The starting design is a 63-residue minibinder directed at a type II toxin-antitoxin system toxin of the RelE/ParE family from Sphingobacteriaceae.

Target sequence: MITYKTVLYLKAQRELSKSYEWYEKQKSGLGEKFINQVKLDFQVIAKNPKHYPNKASKYREFVMKNYPYLIIYEIDEVNNEILIASIFHEKRNPKLK

Starting binder sequence: MKKKKFKSEEERELFVIRYFRKIFPNFGGIKVESPEERRKLKENDKELQKKFPDLPPAKLKGD

The binder's first helix lies against two target helices, placing Val16, Phe20 and Ile23 on a surface that includes the target's Leu16, Tyr20, Ile35 and Lys39. The following loop runs beside a target strand, forming backbone hydrogen bonds with its Thr6, Leu8 and Leu10. The binder's second helix and tail reach around to the target's Tyr59, Leu70 and Phe88.

All structures and effects on binding described here come from computation, not experiment. Each mutant is built from the best design so far, the current lead, and compared with it.

## Mutant 1: positions 12 and 25

Binder arginine 12 goes to tyrosine and proline 25 to leucine. Arg12, in the first helix, hydrogen-bonds to target Ser17 and forms a salt bridge with Glu21, while Pro25, in the loop, grazes target Lys5. This variant is likely to bind about as well as the current lead, which stays. The binder shifts, Tyr12 rests against target Glu21, and Leu25 finds no steady partner. The arginine's polar bonds appear replaceable, at least in this pairing.

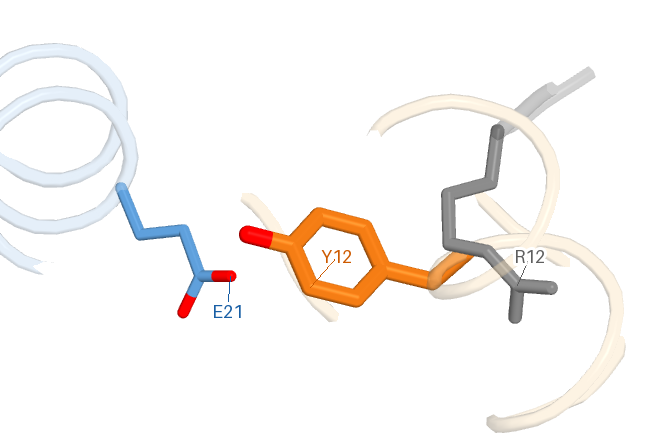
Binder arginine 12 to tyrosine near target Glu21, with the old binder laid onto the new pose; close-ups show the old side chain gray, the new one orange and target residues blue. Throughout, dashed lines are the polar contacts of just the one model drawn; some don't hold up in repeat predictions, and the text doesn't count them.

## Mutant 2: position 19

Binder tyrosine 19, in the first helix, goes to phenylalanine. The tyrosine lies against target Glu32 and Ile35 and hydrogen-bonds to Asn36. With this swap, the complex is predicted to be about as stable as before, and the lead is unchanged. Phe19 keeps the packing but loses the hydrogen bond, suggesting that the hydroxyl adds little.

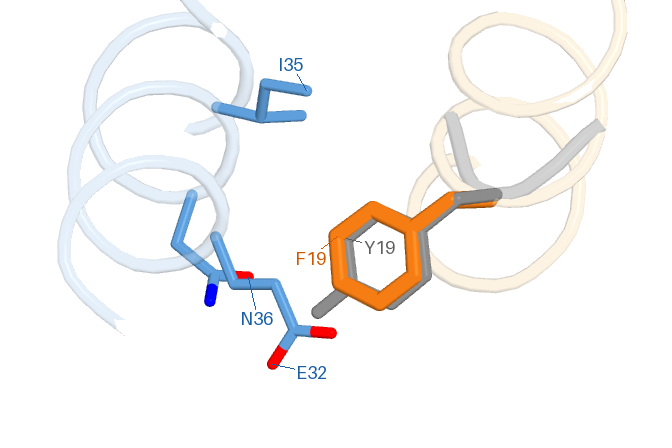
Binder tyrosine 19 to phenylalanine, with target Glu32, Ile35 and Asn36.

## Mutant 3: position 54

Binder aspartate 54, which forms a salt bridge from the tail to target Lys91, goes to glutamate. The new sequence is modelled to bind about as tightly, and the swap is not kept. Glu54 has the same charge but makes no lasting contact. The bridge is probably worth little, as is common where water competes for both charges.

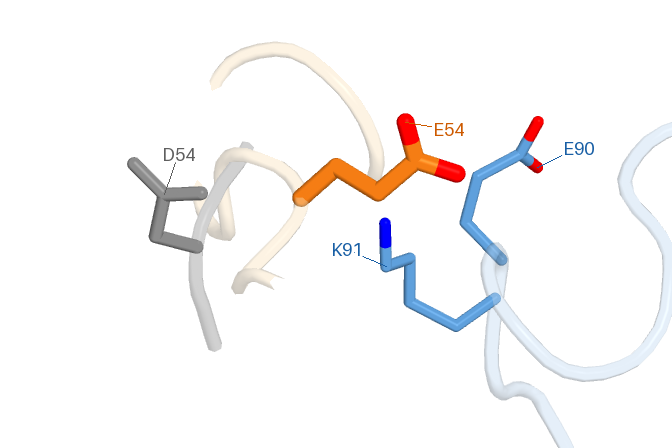
Binder aspartate 54 to glutamate, with target Glu90 and Lys91.

## Mutant 4: position 17

Binder isoleucine 17, which leans on target Gln13 from the first helix, goes to phenylalanine. Predicted affinity turns out essentially unchanged, so the lead stands. The ring only brushes that glutamine, and its extra bulk seems to find no pocket to fill.

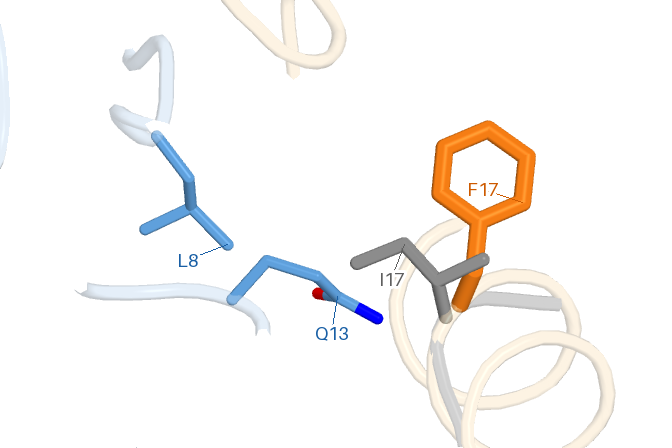
Binder isoleucine 17 to phenylalanine, with target Leu8 and Gln13.

## Mutant 5: positions 13 and 31

Binder glutamate 13 and lysine 31 both go to arginine. Glu13, in the first helix, touches target Ser17. Lys31, in the loop, lies against target Tyr9 and pairs its backbone with Leu8 and Leu10. Following these swaps, the complex shows similar computed binding, and neither is kept. Arg13 extends to target Gln13 and Arg14, while Arg31 retains its backbone bonds and reaches target Leu83. Repulsion between binder Arg13 and target Arg14 may offset the added contact.

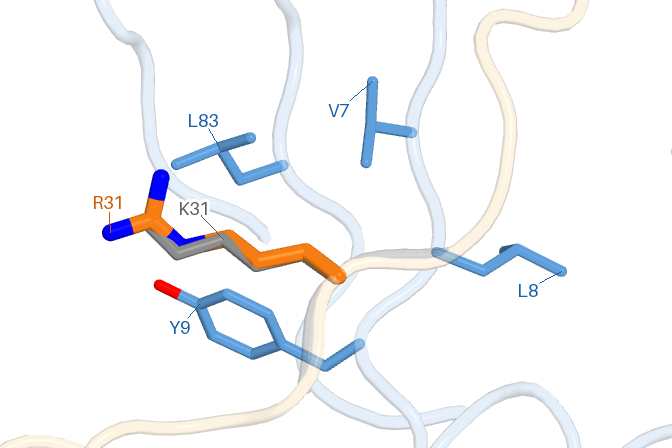
Binder lysine 31 to arginine, with target Val7, Leu8, Tyr9 and Leu83.

## Mutant 6: positions 12 and 30

Binder arginine 12 goes to tryptophan and isoleucine 30 to arginine. Arg12 bonds to target Ser17 and Glu21, and Ile30, in the loop, nestles among target Leu8, Leu10 and Gln13. Together the swaps sharply lower predicted affinity and are discarded. The binder can no longer be placed reliably, so its new contacts are unknown. Putting a charge beside two leucines is a plausible cause, though the tryptophan may also contribute.

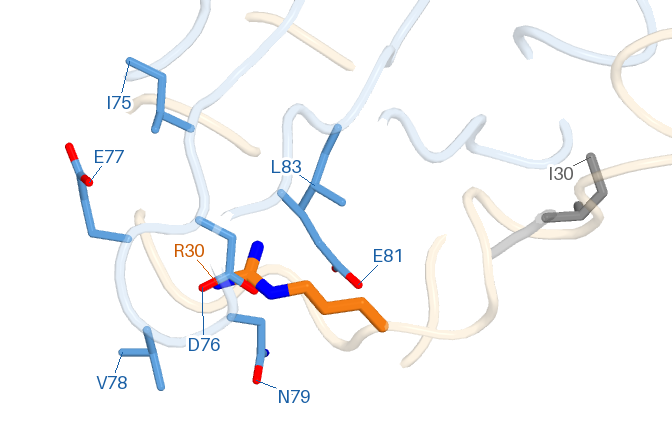
Binder isoleucine 30 to arginine, laid onto the earlier design's pose, with target residues including Ile75, Val78, Glu81 and Leu83.

## Mutant 7: positions 9 and 57

Binder glutamate 9 and proline 57 both go to glutamine. Glu9, in the first helix, has no regular target partner, and Pro57, in the tail, skims target Pro68. The variant is expected to bind about as avidly as the current lead, which remains. Gln9 stays free, and Gln57 lightly touches target Arg92 and Asn93. Both positions seem too peripheral to matter much.

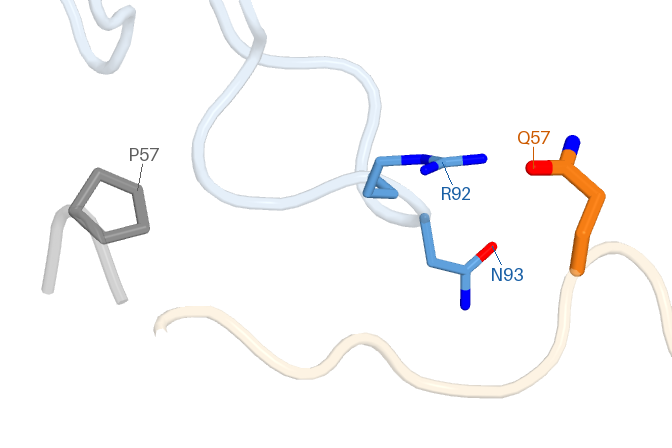
Binder proline 57 to glutamine near target Arg92 and Asn93, with the old binder laid onto the new pose.

## Mutant 8: positions 12 and 19

Binder arginine 12 goes to proline and tyrosine 19 to aspartate. The arginine engages target Ser17 and Glu21, and the tyrosine meets target Glu32, Ile35 and Asn36. Assuming the binder acquires both, the modelled complex is less stable, so the lead holds. Neither new residue keeps steady contact, and binder Phe20 leaves target Ile35 and Lys39. Proline may disturb the helix, and aspartate replaces a ring with a negative charge near target Glu32. Their effects cannot be separated.

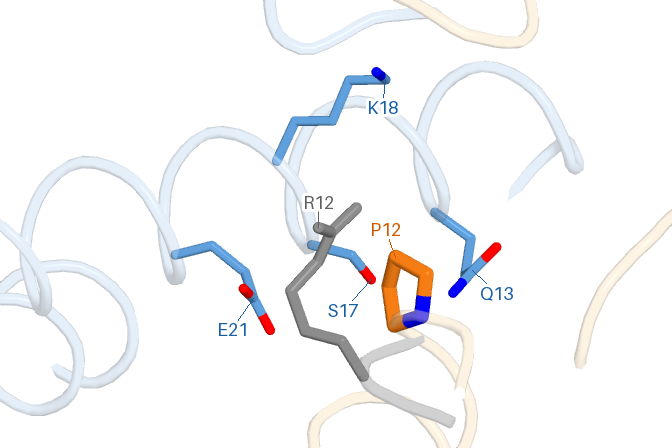
Binder arginine 12 to proline, with target Gln13, Ser17, Lys18 and Glu21.

## Mutant 9: positions 16 and 44

Binder valine 16 goes to leucine and asparagine 44 to glutamine. Val16, in the first helix, sits against target Leu16, Ser17 and Tyr20, and Asn44, in the second, against target Tyr59. This sequence is predicted to bind more loosely and is set aside. Gln44 gains a hydrogen bond to target Ser57, but the new leucine misses target Leu16, and binder Arg12 and Tyr19 each lose hydrogen bonding. The first helix may seat less well, although either swap could be responsible.

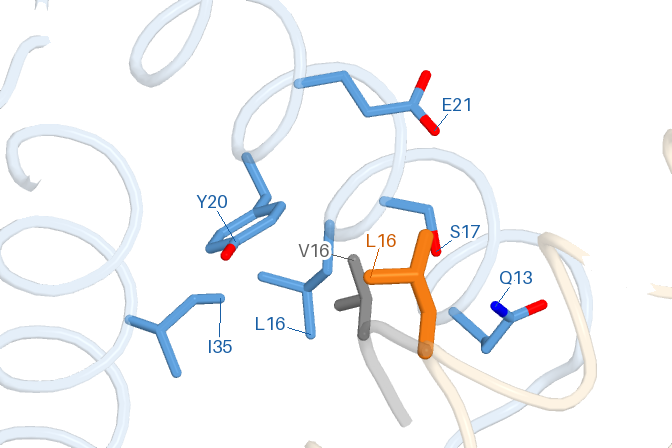
Binder valine 16 to leucine, with target residues including Leu16, Ser17, Tyr20 and Ile35.

## Mutant 10: position 52

Binder phenylalanine 52, just past the second helix and touching target Leu70, goes to histidine. Computed affinity comes out about the same, leaving the lead in place. His52 keeps that contact and adds a hydrogen bond to target Glu61. The bond may merely compensate for a less hydrophobic ring.

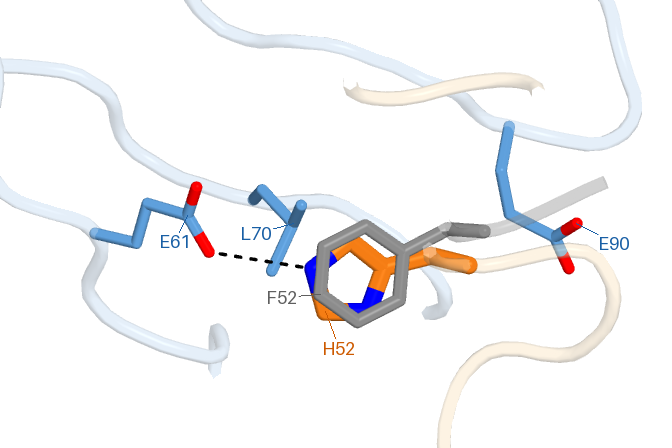
Binder phenylalanine 52 to histidine, with target Glu61, Leu70 and Glu90.

## Mutant 11: position 55

Binder leucine 55, a tail residue that also rests on target Leu70, goes to glutamate. Following the swap, the complex shows no real change in predicted binding, and the lead stays. Glu55 leaves that leucine and only glances off target Lys91. Giving up a hydrophobic contact so cheaply suggests that this part of the tail carries little of the interface.

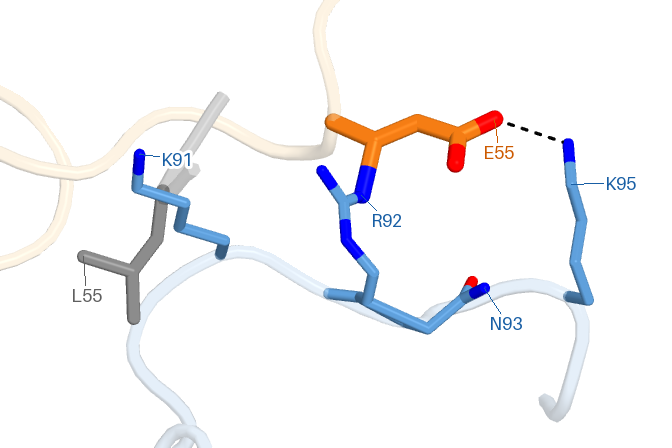
Binder leucine 55 to glutamate near target Lys91, Arg92, Asn93 and Lys95, with the old binder laid onto the new pose.

## Mutant 12: positions 24 and 33

Binder phenylalanine 24 goes to arginine and glutamate 33 to alanine, both in the loop. Phe24 sits among target Thr6, Lys39, Phe42 and Gln43. Glu33 touches target Tyr9 and hydrogen-bonds to the backbone of Leu10 and Lys11. The pair greatly reduces expected affinity and is dropped. No trustworthy binding position emerges. Arginine probably suits the site between target Phe42 and the positive Lys39 poorly, but losing the glutamate's bonds may matter too.

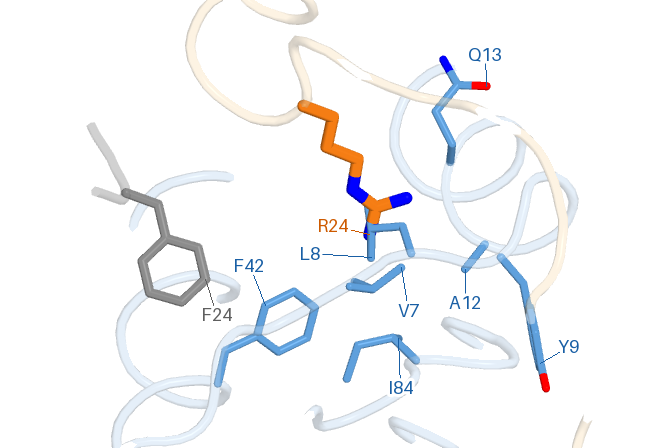
Binder phenylalanine 24 to arginine, laid onto the earlier design's pose, with target residues including Leu8, Ala12, Phe42 and Ile84.

## Mutant 13: position 27

Binder phenylalanine 27, which contacts target Leu8 from the loop, goes to tyrosine. This variant is likely to bind far more avidly, and it becomes the current lead. Tyr27 makes only light contact with target Lys5, Thr6, Leu8 and Gln13, which does not explain so large a gain. The binder also repositions, bringing its Glu37 to target Leu10 and its Lys61 to target Val7. The benefit may come from this new seating.

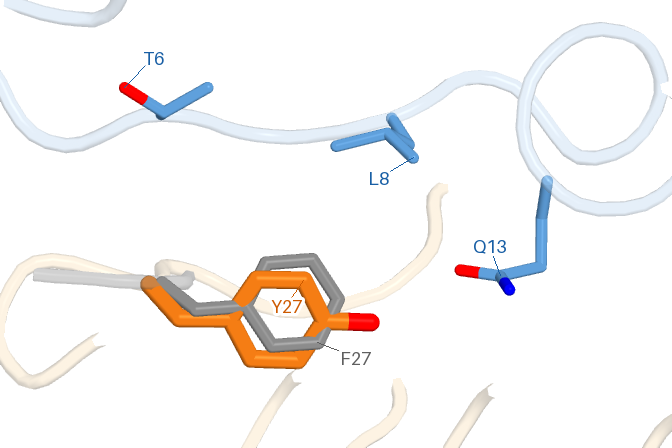
Binder phenylalanine 27 to tyrosine, with target Thr6, Leu8 and Gln13.

## Mutant 14: positions 16 and 31

In the Tyr27 design, binder valine 16 goes to phenylalanine and lysine 31 to leucine. Val16 now touches target Leu16, Ser17, Tyr20 and Ile35, while Lys31 pairs with the target strand beside its Tyr9. With both swaps, the complex is predicted to be more stable, and both join Tyr27 in the lead. Phe16 spreads across target Ser17, Tyr20 and Glu21. Leu31 preserves the backbone bonds and the contact with target Tyr9. Each offers nonpolar surface to a tyrosine ring, which may help, but neither can be credited alone.

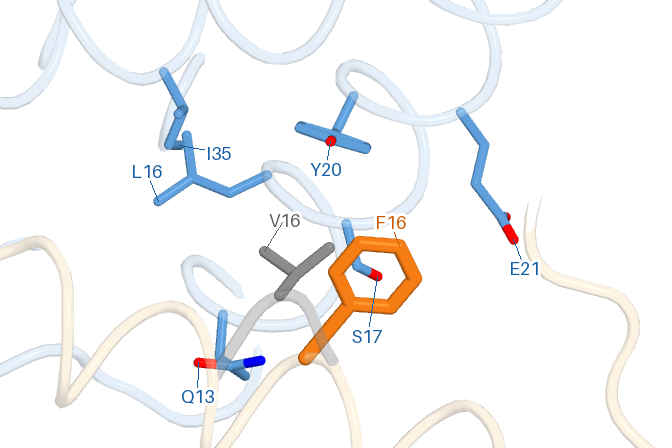
Binder valine 16 to phenylalanine, with target residues including Leu16, Ser17, Tyr20 and Glu21.

## Mutant 15: positions 20 and 31

Binder phenylalanine 20 goes to proline and leucine 31 to isoleucine. Phe20, in the first helix, sits among target Gln13, Leu16, Ser17 and Ile35, and Leu31 lies along the target strand at Tyr9. The resulting sequence is modelled to bind much more loosely and is not adopted. The binder moves, leaving Pro20 touching only target Leu8. Ile31 keeps its backbone bonds and adds target Val7 and Leu83. Suspicion therefore falls on proline, which removes the ring and lacks the backbone hydrogen a helix needs.

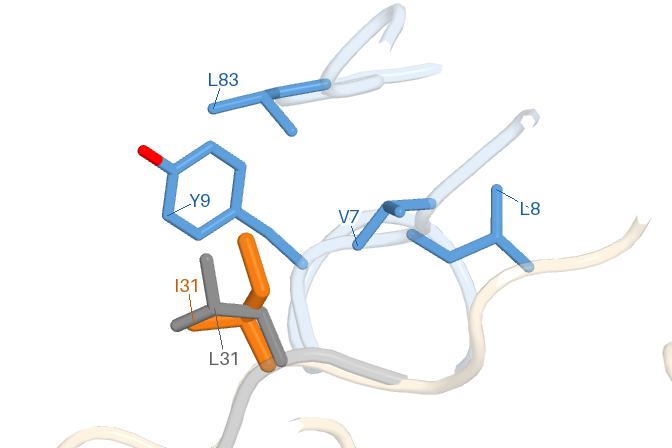
Binder leucine 31 to isoleucine, with target Val7, Leu8, Tyr9 and Leu83.

## Mutant 16: positions 20 and 37

Binder phenylalanine 20 goes to tryptophan and glutamate 37 to lysine. Phe20 occupies the site by target Leu16 and Ile35, and Glu37, in the second helix, forms a salt bridge with target Arg14. Predicted affinity turns out far lower, so the lead is retained. Trp20 keeps its neighbors, reaches target Leu8 and hydrogen-bonds to Gln13, while Lys37 loses the bridge. An oversized ring, the reversed charge or both could outweigh the added contacts.

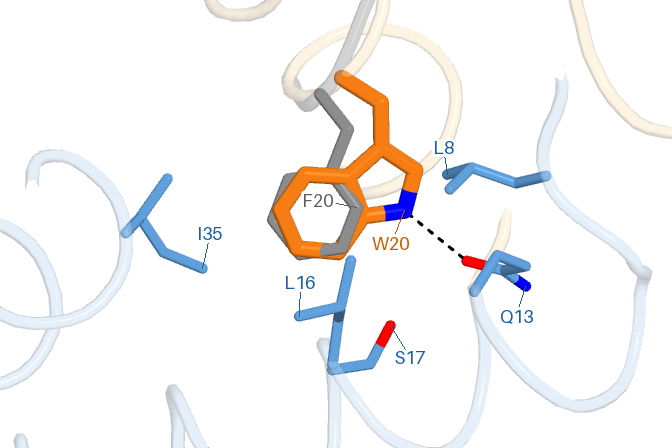
Binder phenylalanine 20 to tryptophan, with target Leu8, Gln13, Leu16, Ser17 and Ile35.

## Mutant 17: position 16

Binder phenylalanine 16, which covers target Ser17, Tyr20 and Glu21, goes to aspartate. Following this swap, the complex shows severely impaired computed binding, and the lead keeps Phe16. Asp16 hydrogen-bonds to target Ser17 but abandons Tyr20 and brings its negative charge near Glu21. Lost packing and repulsion probably overwhelm the new bond.

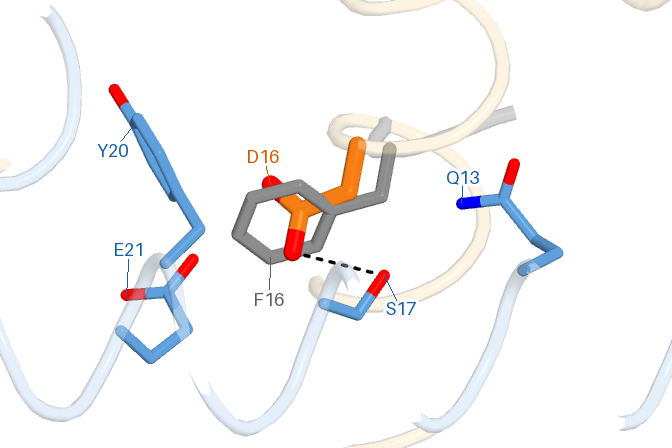
Binder phenylalanine 16 to aspartate, with target Gln13, Ser17, Tyr20 and Glu21.

## Mutant 18: position 20

Binder phenylalanine 20, lodged among target Gln13, Leu16, Ser17 and Ile35, goes to tyrosine. This swap steeply lowers predicted affinity and is rejected. The new tyrosine keeps most of the packing and hydrogen-bonds to target Ser17, but binder Arg12 loses a bond to that serine, and binder Ile17 and Phe24 slip from target Gln13 and Leu8, respectively. The site seems closely fitted to phenylalanine, consistent with the proline and tryptophan mutants.

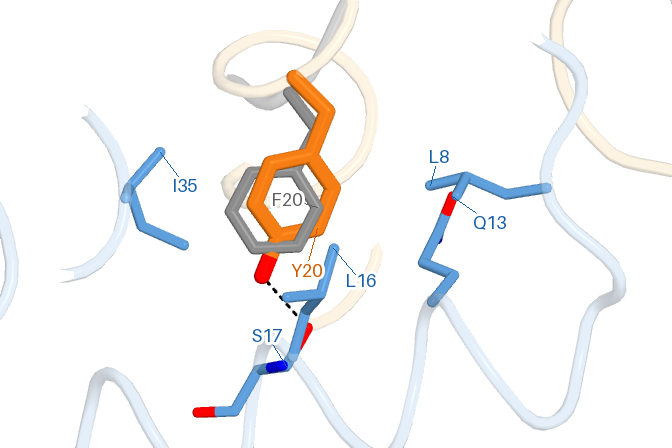
Binder phenylalanine 20 to tyrosine, with target Leu8, Gln13, Leu16, Ser17 and Ile35.

## What the target asks of a binder

The best design is mutant 14, carrying Phe16, Tyr27 and Leu31. Its interface is modelled with confidence, and it is predicted to bind far better than the starting design.

Final binder sequence: MKKKKFKSEEERELFFIRYFRKIFPNYGGILVESPEERRKLKENDKELQKKFPDLPPAKLKGD

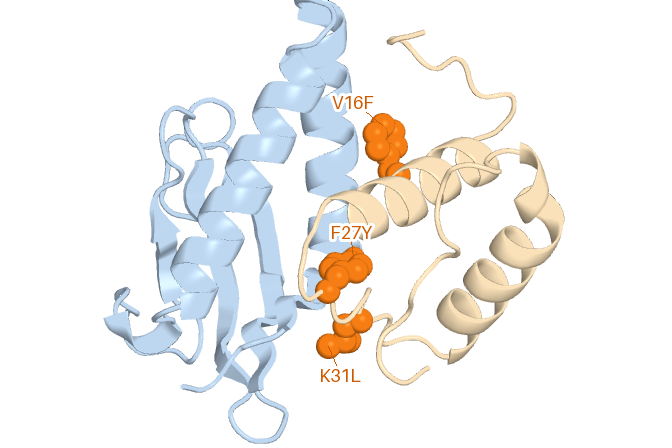
The whole final complex, with the target pale blue, the binder pale orange and side chains that differ from the start as orange spheres.

The predictions favor a nonpolar face on the binder's first helix and adjoining loop. Phe16 covers target Tyr20, Phe20 fits beside target Leu16 and Ile35, and Ile23 and Phe24 extend the patch toward target Lys39 and Phe42. The loop should pair its backbone with target Thr6, Leu8 and Leu10, with tyrosine at binder position 27, the clearest single gain. Binder Ile30 and Leu31 supply nonpolar contacts along that strand, and Glu37 complements target Arg14, though none of these three is tested alone. Swaps at binder positions 52 to 57 make little difference in the starting design.

The predictions most clearly disfavor aspartate at binder position 16 and tyrosine at 20. Paired swaps also caution against proline in the first helix, tryptophan at 20, and arginine at 24 or 30. On this target, they favor preserving a close nonpolar fit over adding a hydrogen bond at its expense.